# Substitutions in a minibinder designed against the enamine deaminase RidA

The target, bacterial enamine deaminase RidA: MPVIKHNPKELFPQYRCYSHAMEIRGDSRMLVISGLNGYLADGKTMPESFEEQAEVIWTHIQTLLRSAGMDLHNLVSVRTYLADPSYDEANVRTRVKVLGTHEPTLTVVCCRLLDPKWKLEVEAVAAT

The starting design, a minibinder of 91 residues: SSLMDRVIDASVDAMIAKLKGNRIISTEIYRALGKTDAEITPDSTERERGDIFLRHLAEALEKVADQPAEDRAEFARQIGLFRQAADAAAQ

Predicted structure:
């Protein structure tokens, strides 16, 4: 088992369904995923709503994982850049529905994204 | 998504609107949602989807027994509201 969760009790309890740390052992292979936006496969069409953009991004993450012979349970780090803090509850809901009981390490922050229509951007790391 | 899936999503939003000030309870609500999604299948009926979420919510309520009574009472009230909406959607 090349990836180990670390959630020592000495830390504060998790808020929003994540692990405090995940350790990747030396016999793992890693997949590093670039920041993704909610563009459809044509690279031009982007849904309007936050929920649809997030759904598209998570579909892309799954496609990339499959291309590497991995799945969502191999995610060790997910970093989400939100255009506005009001999107965070929808962000959490979408993520937990996709990940089920899997709780990777997370960062969620707000920042100005490069295009005003982008409501979020997500980067990730997987390991097996 | 099914009608029950939309009811579940709306109920989570309502629960979080009332309970996000309690970080422990709000996390357990989201965990119940994740567990439910992991358990349902495309063949799950509306009734089964609602019952699965109710079961995980009941488990979540037990897990938060050490939280303030006011917050637990609000959580229990919200579970009751979901039960009513789920019964209507499963008709």
């Amino acid at each position: 088992m090349p990836v180990i969760k670390h959630n020592p009790k000495e830390l504060f309890p998790q808020y929003r369904c994540y692990s405090h740390a995940m350790e990747i052992r030396g016999d793992s292979r890693m997949l590093v995923i670039s920041g993704l936006n909610g563009y459809l496969a044509d690279g031009k069409t982007m849904p309007e709503s936050f929920e649809e953009q997030a759904e598209v991004i998570w579909t892309h993450i799954q496609t990339l994982l499959r291309s590497a012979g991995m799945d969502l349970h191999n995610l060790v780090s997910v970093r989400t850049y939100l255009a506005d803090p009001s999107y965070d509850e929808a962000n959490v809901r979408t993520r937990v529905k996709v990940l089920g009981t899997h709780e990777p390490t997370l960062t969620v922050v707000c920042c100005r994204l490069l295009d005003p229509k982008w409501k979020l951007e997500v980067e990730a790391v997987a390991a097996t | 998504s099914s009608l029950m899936d939309r009811v579940i999503d709306a109920s989570v939003d309502a629960m979080i609107a009332k309970l996000k000030g309690n970080r422990i309870i709000s996390t357990e609500i989201y965990r119940a949602l994740g567990k439910t999604d992991a358990e349902i299948t495309p063949d799950s009926t509306e009734r089964e989807r609602g019952d699965i979420f109710l079961r995980h919510l009941a488990e979540a309520l037990e897990k938060v027994a050490d939280q303030p009574a006011e917050d637990r009472a609000e959580f229990a009230r919200q579970i009751g509201l979901f039960r009513q909406a789920a019964d209507a959607a499963a008709q």

The site on RidA is part helix and part loop. The helical part presents the charged Glu89, Arg93 and Lys97 alongside the hydrophobic Val92 and Val96. One loop stretch supplies Pro13, Gln14, Tyr15, Arg16 and Cys17, and another supplies Gly100, Thr101 and Glu103.

In the binder's first helix, Asp9 and Asp13 form salt bridges with target Lys97 and Arg93, respectively. Binder Ile16 and the loop residue Lys20 meet target Glu89, while the second helix reaches both the helical and the loop parts of the site.

Each mutant is made from the incumbent, the best design so far, and compared with it. All structures and binding effects here are model predictions, and experiments might show otherwise.

## Arg31→Leu

Arg31, in the binder's second helix, lies against target Cys17 and forms a salt bridge with target Glu103. With leucine in its place, predicted affinity falls. The mutant cannot be placed reliably on the target, so its contacts are unknown, but an uncharged hydrocarbon side chain is probably a poor partner for the glutamate.

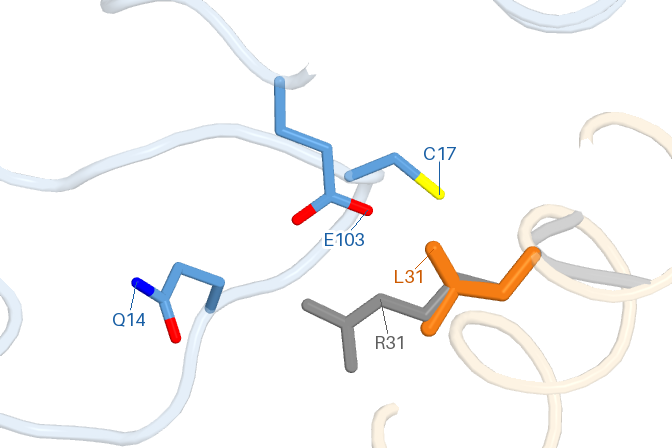
Arg31→Leu laid onto the incumbent's pose, with the old side chain in gray, the new one in orange, and target Gln14, Cys17 and Glu103 in blue. Each close-up shows one of several predicted models, with close polar atoms joined by dashes; the text follows the consensus of the predictions, so the two can differ.

## Arg31→Lys

Lysine keeps the positive charge with which binder Arg31 meets target Glu103. This mutant scores below the starting design, and its pose is also uncertain. Charge alone seems insufficient: arginine's longer reach and its flat guanidinium group, which can donate several hydrogen bonds, may matter too.

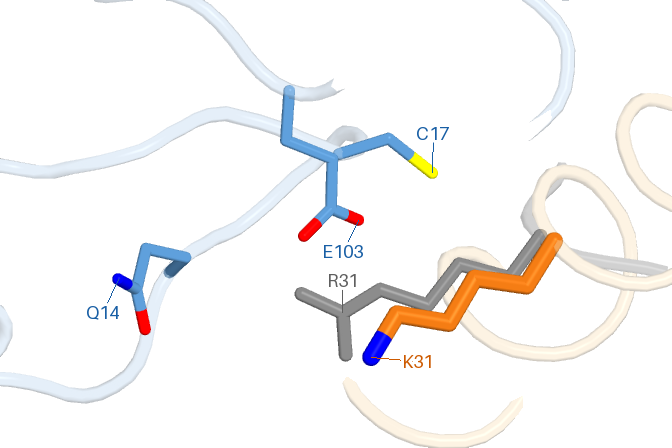
Arg31→Lys, shown with target Gln14, Cys17 and Glu103.

## Asp37→Ala

Further along the binder's second helix, Asp37 rests against target Lys97 without forming a salt bridge. Trimming it to alanine makes predicted affinity rise sharply, and the mutant becomes the incumbent.

Ala37 still touches the lysine, while binder Tyr30 loses its packing against target Arg93, so the contacts do not explain the gain. Alanine may help by favoring the helix and by avoiding the cost of stripping water from an unpaired carboxylate.

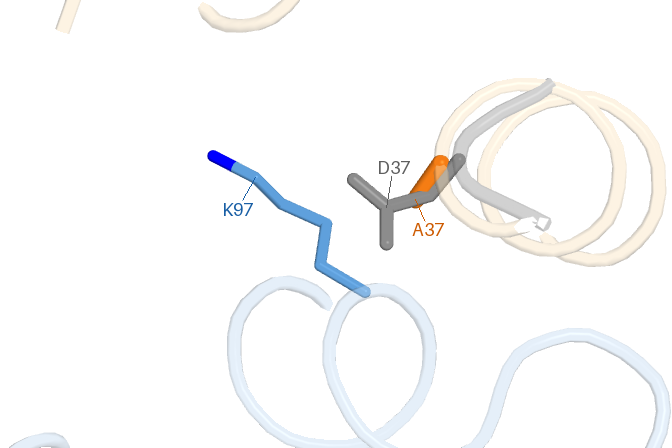
Asp37→Ala beside target Lys97.

## Gly34→Thr

Gly34, in the binder's second helix, only grazes target Val96, Gly100 and Thr101. Threonine here is predicted to be severely damaging. No dependable bound arrangement emerges. One possibility is that the helix passes too close to the target to accommodate a side chain at this point.

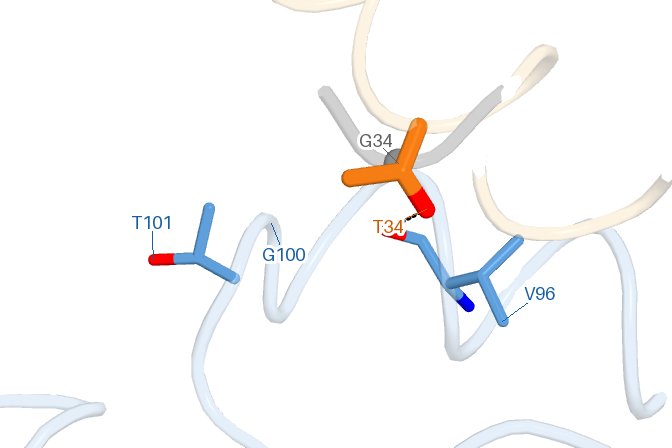
Gly34→Thr with target Val96, Gly100 and Thr101.

## Leu33→Tyr

The neighboring binder residue, Leu33, sits against target Arg93, Val96 and Lys97. The modelled interface improves with tyrosine, which is carried forward alongside Ala37.

Tyr33 has the same partners, although binder Arg31 no longer touches target Cys17. Arginine and lysine have hydrocarbon stems beneath their charged tips, so a broad ring with a polar hydroxyl may cover this mixed surface better than leucine does.

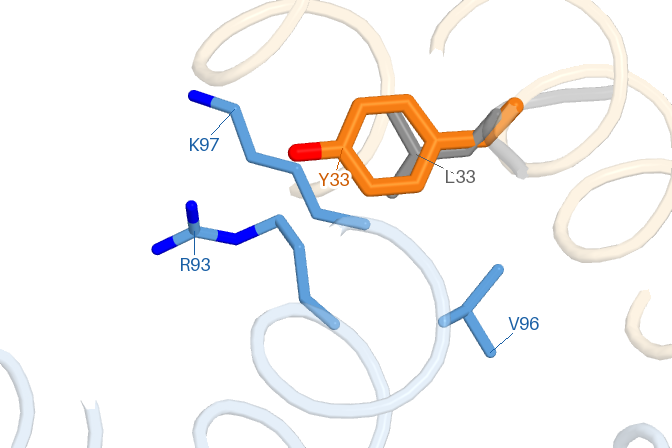
Leu33→Tyr among target Arg93, Val96 and Lys97.

## Asp13→Glu

Asp13, in the binder's first helix, both leans on target Arg93 and pairs with its charge. Lengthening it to glutamate leaves predicted binding essentially unchanged, and the incumbent keeps aspartate. Glu13 makes both interactions, though binder Ile16 loses contact with target Glu89. Either acid appears able to reach the flexible arginine.

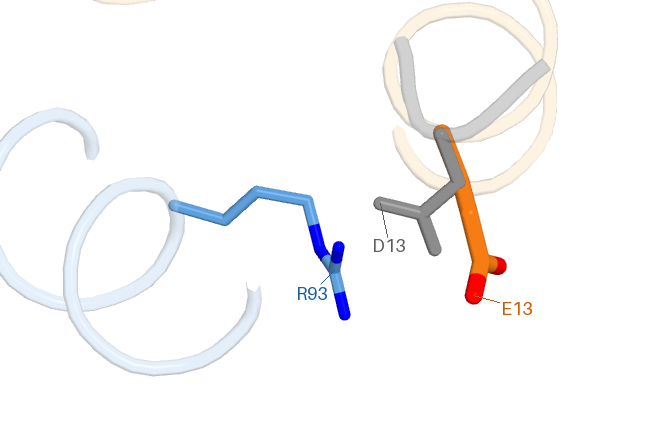
Asp13→Glu next to target Arg93.

## Lys20→Arg

From the loop between the binder's first two helices, Lys20 forms a salt bridge with target Glu89. Predicted affinity rises with arginine, so the incumbent now carries Lys20→Arg/Leu33→Tyr/Asp37→Ala. The salt bridge persists and no new partner appears. The benefit may be geometric, since a guanidinium group can engage both oxygens of a carboxylate at once.

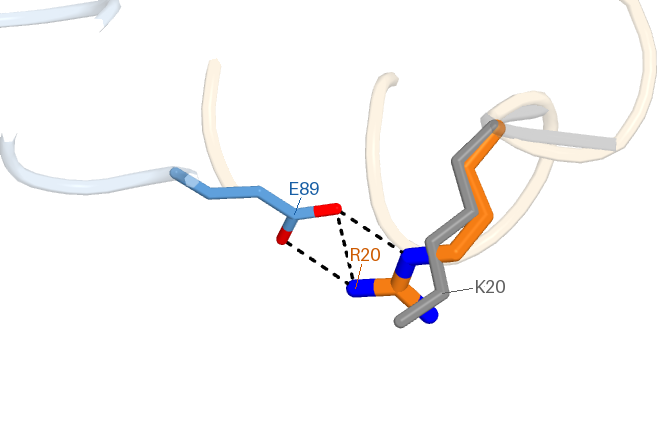
Lys20→Arg with target Glu89.

## Ala65→Ser

Ala65 lies in a binder loop and has no persistent contact with the target. Serine is predicted to be tolerated, with no clear gain, and is not retained. It likewise stays out of the interface, which probably explains why the added hydroxyl matters so little.

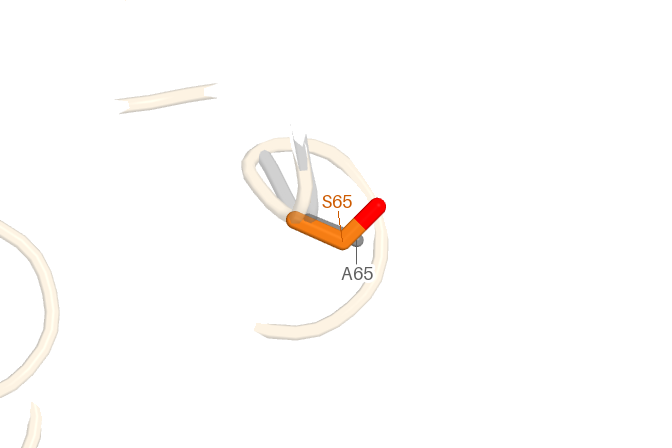
Ala65→Ser, with no target residue near enough to be drawn.

## Tyr30→Gln

In the incumbent's second helix, Tyr30 spans the site, touching target Arg16 in the loop and target Val92 and Arg93 in the helix. The modelled interface deteriorates badly with glutamine.

Gln30 makes only glancing contacts. Binder Asp9 also loses the salt bridges it has in the incumbent with target Arg93 and Lys97, and binder Val12 comes away from that arginine. The ring probably fills space that glutamine cannot, and it may hold target Arg93 in position for the binder's first helix.

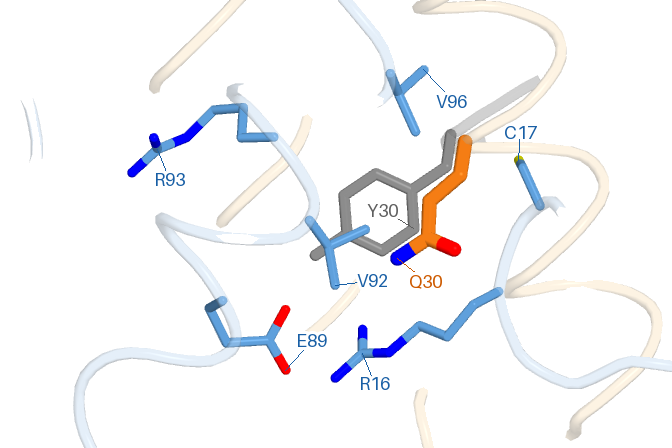
Tyr30→Gln amid target Arg16, Cys17, Glu89, Val92, Arg93 and Val96.

## Arg23→Phe

Early in the binder's second helix, Arg23 lies against the ring of target Tyr15. The phenylalanine mutant scores far below the incumbent.

Phe23 still meets the tyrosine, but binder Asp9 loses its salt bridge to target Arg93, and binder Val12 and Ile16 lose their packing against target Arg93 and Glu89, respectively. Arginine may offer a cation–π attraction that a neutral residue lacks, and the rigid ring may also shift how the binder sits.

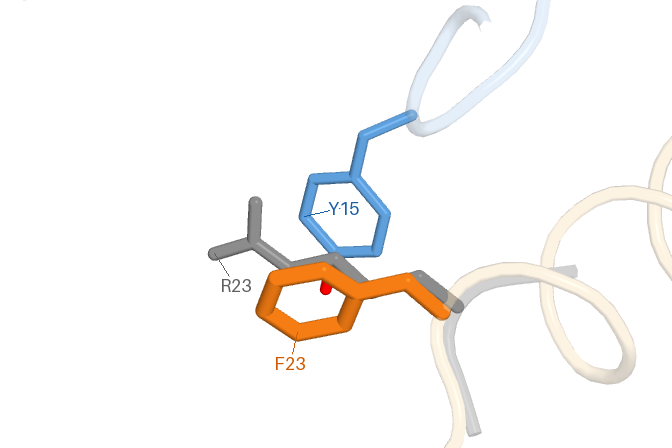
Arg23→Phe beside target Tyr15.

## Gly34→Gln

Glutamine puts a long, flexible side chain where binder Gly34 skims target Val96, Gly100 and Thr101. Predicted binding is greatly reduced.

Gln34 packs against target Val96 and Gly100, and binder Thr27 gains a hydrogen bond to the backbone of target Gln14. However, binder Asp9 exchanges its salt bridge with target Lys97 for packing against target Arg93, binder Lys35 leaves target Thr101, and binder Arg20 approaches the like charge of target Arg16. Together with the threonine result, this suggests that bulk here displaces the binder, at a cost the new contacts cannot repay.

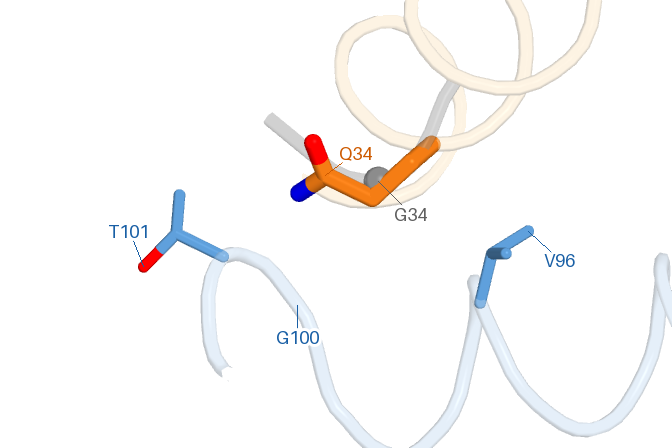
Gly34→Gln with target Val96, Gly100 and Thr101.

## Arg20→Tyr

This substitution replaces binder Arg20, the salt-bridge partner of target Glu89, with a neutral aromatic residue. Predicted affinity falls steeply. Tyr20 merely brushes target Tyr15, and binder Asp9 and Val12 lose their interactions with target Arg93. Binder Tyr30 picks up a hydrogen bond to target Glu89, which apparently cannot make up for the missing charge pair.

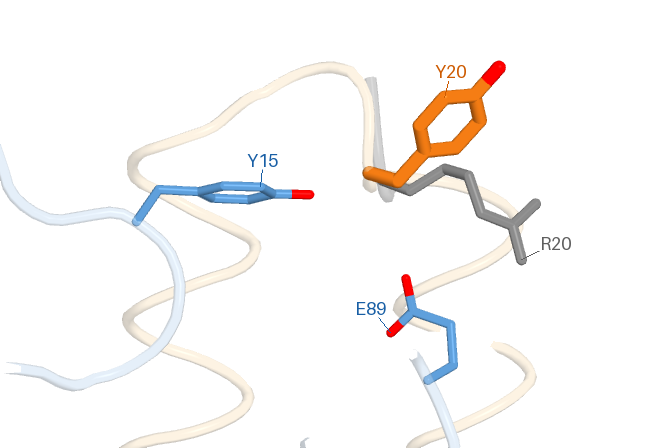
Arg20→Tyr, shown with target Tyr15 and Glu89.

## Arg31→Gln

In the incumbent, binder Arg31 engages the target through its salt bridge with Glu103. The glutamine mutant scores below the incumbent. Gln31 hydrogen-bonds to that glutamate and touches target Cys17, while binder Ile24 parts from target Pro13. Lysine offers charge and glutamine a hydrogen bond, yet neither matches arginine, which suggests that its charge and shape work together.

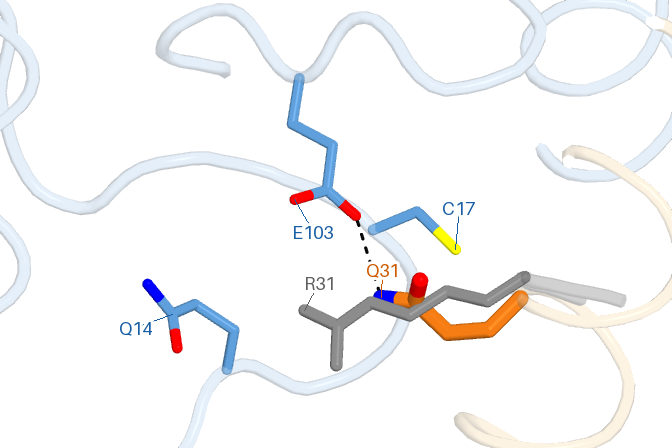
Arg31→Gln near target Gln14, Cys17 and Glu103.

## Asp13→Pro

Proline takes the place of binder Asp13, the first-helix acid that rests on and pairs with target Arg93. The substitution is predicted to be damaging.

Pro13 touches the arginine but cannot form a salt bridge. The bridges from binder Asp9 to target Arg93 and from binder Arg20 to target Glu89 disappear as well. Proline lacks the backbone amide hydrogen that a helix relies on, so distortion may compound the loss of charge.

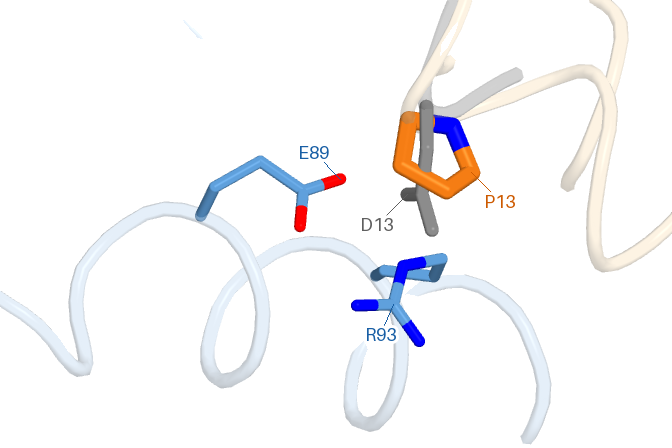
Asp13→Pro with target Glu89 and Arg93.

## Ala37→Leu

Binder Ala37 presents a methyl group to target Lys97, and leucine enlarges that hydrophobic side chain. The modelled interface deteriorates sharply.

Leu37 keeps the contact, but the surroundings rearrange. Binder Tyr30 trades target Arg16 for target Val96, and binder Asp9 and Val12 lose their hold on target Arg93. Binder Arg20 gains packing against target Glu89 but nears the positive target Arg16. Since alanine outperforms both aspartate and leucine, small size is probably what suits this position.

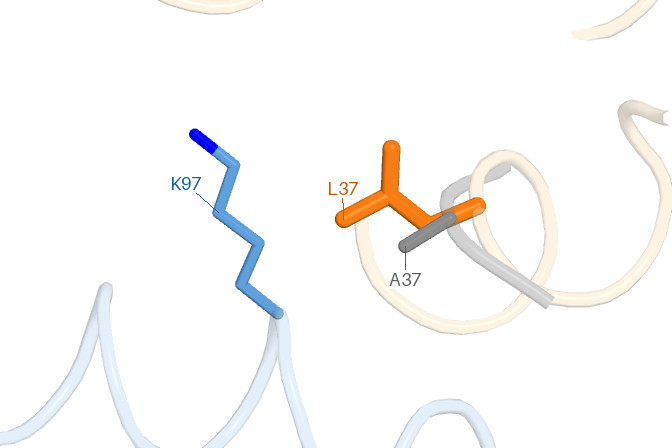
Ala37→Leu beside target Lys97.

## Arg20→Asn

Asparagine is a short, neutral, polar replacement for binder Arg20, which pairs with target Glu89. Predicted binding is reduced. Asn20 hydrogen-bonds to target Tyr15 instead of pairing with the glutamate, and binder Val12 loses contact with target Arg93. The lost salt bridge is the likely cause, and the new hydrogen bond may be why the penalty is milder than with tyrosine.

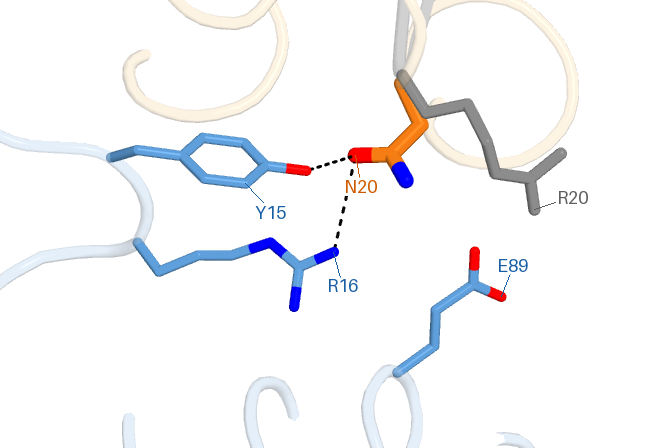
Arg20→Asn among target Tyr15, Arg16 and Glu89.

## Arg23→Pro

Binder Arg23, which rests on target Tyr15, now becomes proline. Predicted affinity falls, though less than with phenylalanine. Pro23 still touches the tyrosine and nothing changes elsewhere, so the contacts leave the decline unexplained. Both replacements remove a positive charge, consistent with a preference for a cation beside this ring.

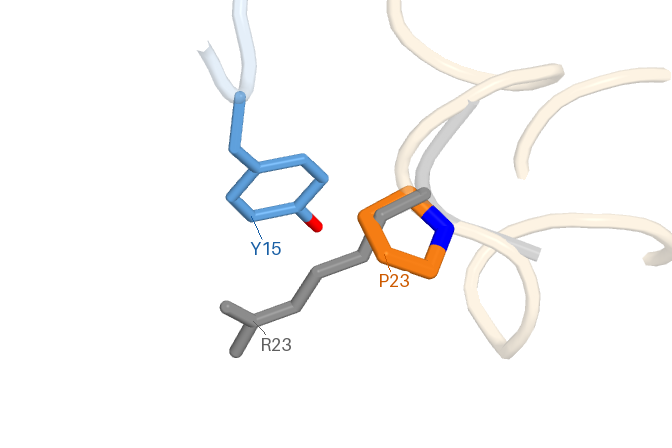
Arg23→Pro next to target Tyr15.

## Tyr30→His

Histidine keeps an aromatic ring where binder Tyr30 meets target Arg16, Val92 and Arg93. The result scores below the incumbent. Of those partners, His30 retains only the valine, and binder Ile16 separates from target Glu89. The smaller ring seems to do part of tyrosine's job, which fits a loss less severe than with glutamine.

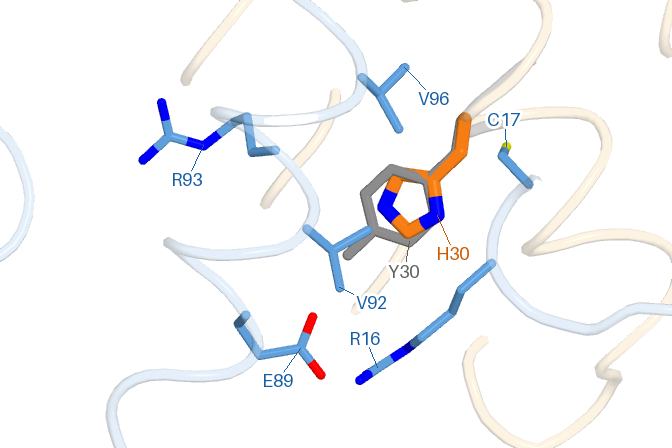
Tyr30→His amid target Arg16, Cys17, Glu89, Val92, Arg93 and Val96.

## Lys35→His

Lys35, in the binder's second helix, lies against target Thr101. With histidine, predicted binding is about the same, and the incumbent stands.

His35 keeps the contact, and binder Arg31 regains target Cys17. Meanwhile, binder Asp9 and Val12 lose interactions with target Arg93, and binder Tyr33 leaves target Val96. Similar losses around the arginine accompany several damaging substitutions, so they are unlikely to explain those outcomes by themselves.

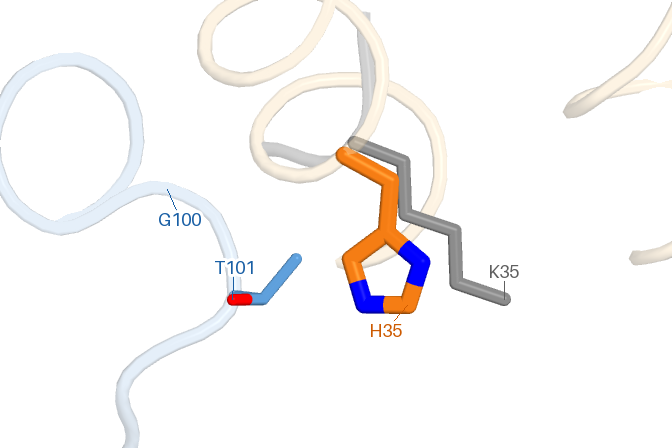
Lys35→His with target Gly100 and Thr101.

## The final design: Lys20→Arg/Leu33→Tyr/Asp37→Ala

The best design carries these three substitutions. It scores far above the starting design, and its interface is predicted with confidence. The largest gain comes from Asp37→Ala.

Its sequence: SSLMDRVIDASVDAMIAKLRGNRIISTEIYRAYGKTAAEITPDSTERERGDIFLRHLAEALEKVADQPAEDRAEFARQIGLFRQAADAAAQ

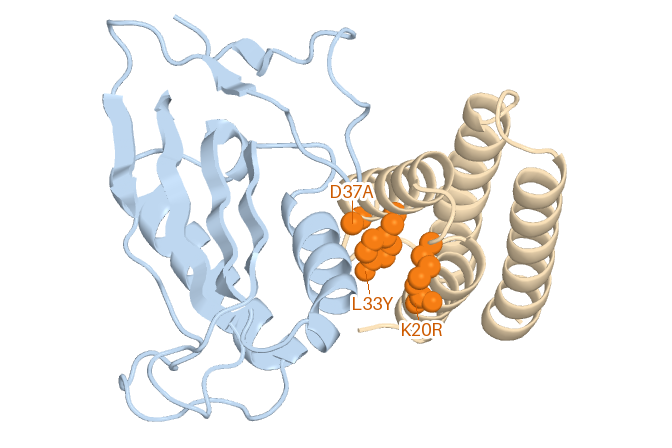
The whole final complex, with the target in pale blue, the binder in pale orange, and the side chains from Lys20→Arg/Leu33→Tyr/Asp37→Ala as orange spheres.

## What this target wants from a binder

The predictions favor large aromatic residues at the center of the interface. Binder Tyr30 spans target Arg16, Val92 and Arg93, while binder Tyr33 covers target Arg93, Val96 and Lys97.

Around them, the models favor charged side chains: binder Arg20 for target Glu89, binder Arg31 for target Glu103, and binder Arg23 against the ring of target Tyr15. Arginine is preferred to lysine at both salt bridges, whereas either acid at binder position 13 serves target Arg93. Binder Asp9, Val12, Ile16, Ile24 and Thr27 also contact the target, but their preferences are untested.

Toward the far end of the binder's second helix, the predictions favor small residues, with glycine at 34 and alanine at 37. Histidine at 35 and serine at 65 make little difference. The changes to avoid in the binder, on this computed evidence, are added bulk at 34 or 37, a smaller side chain at 30, proline at 13 or 23, and neutral replacements for the arginines at 20, 23 and 31.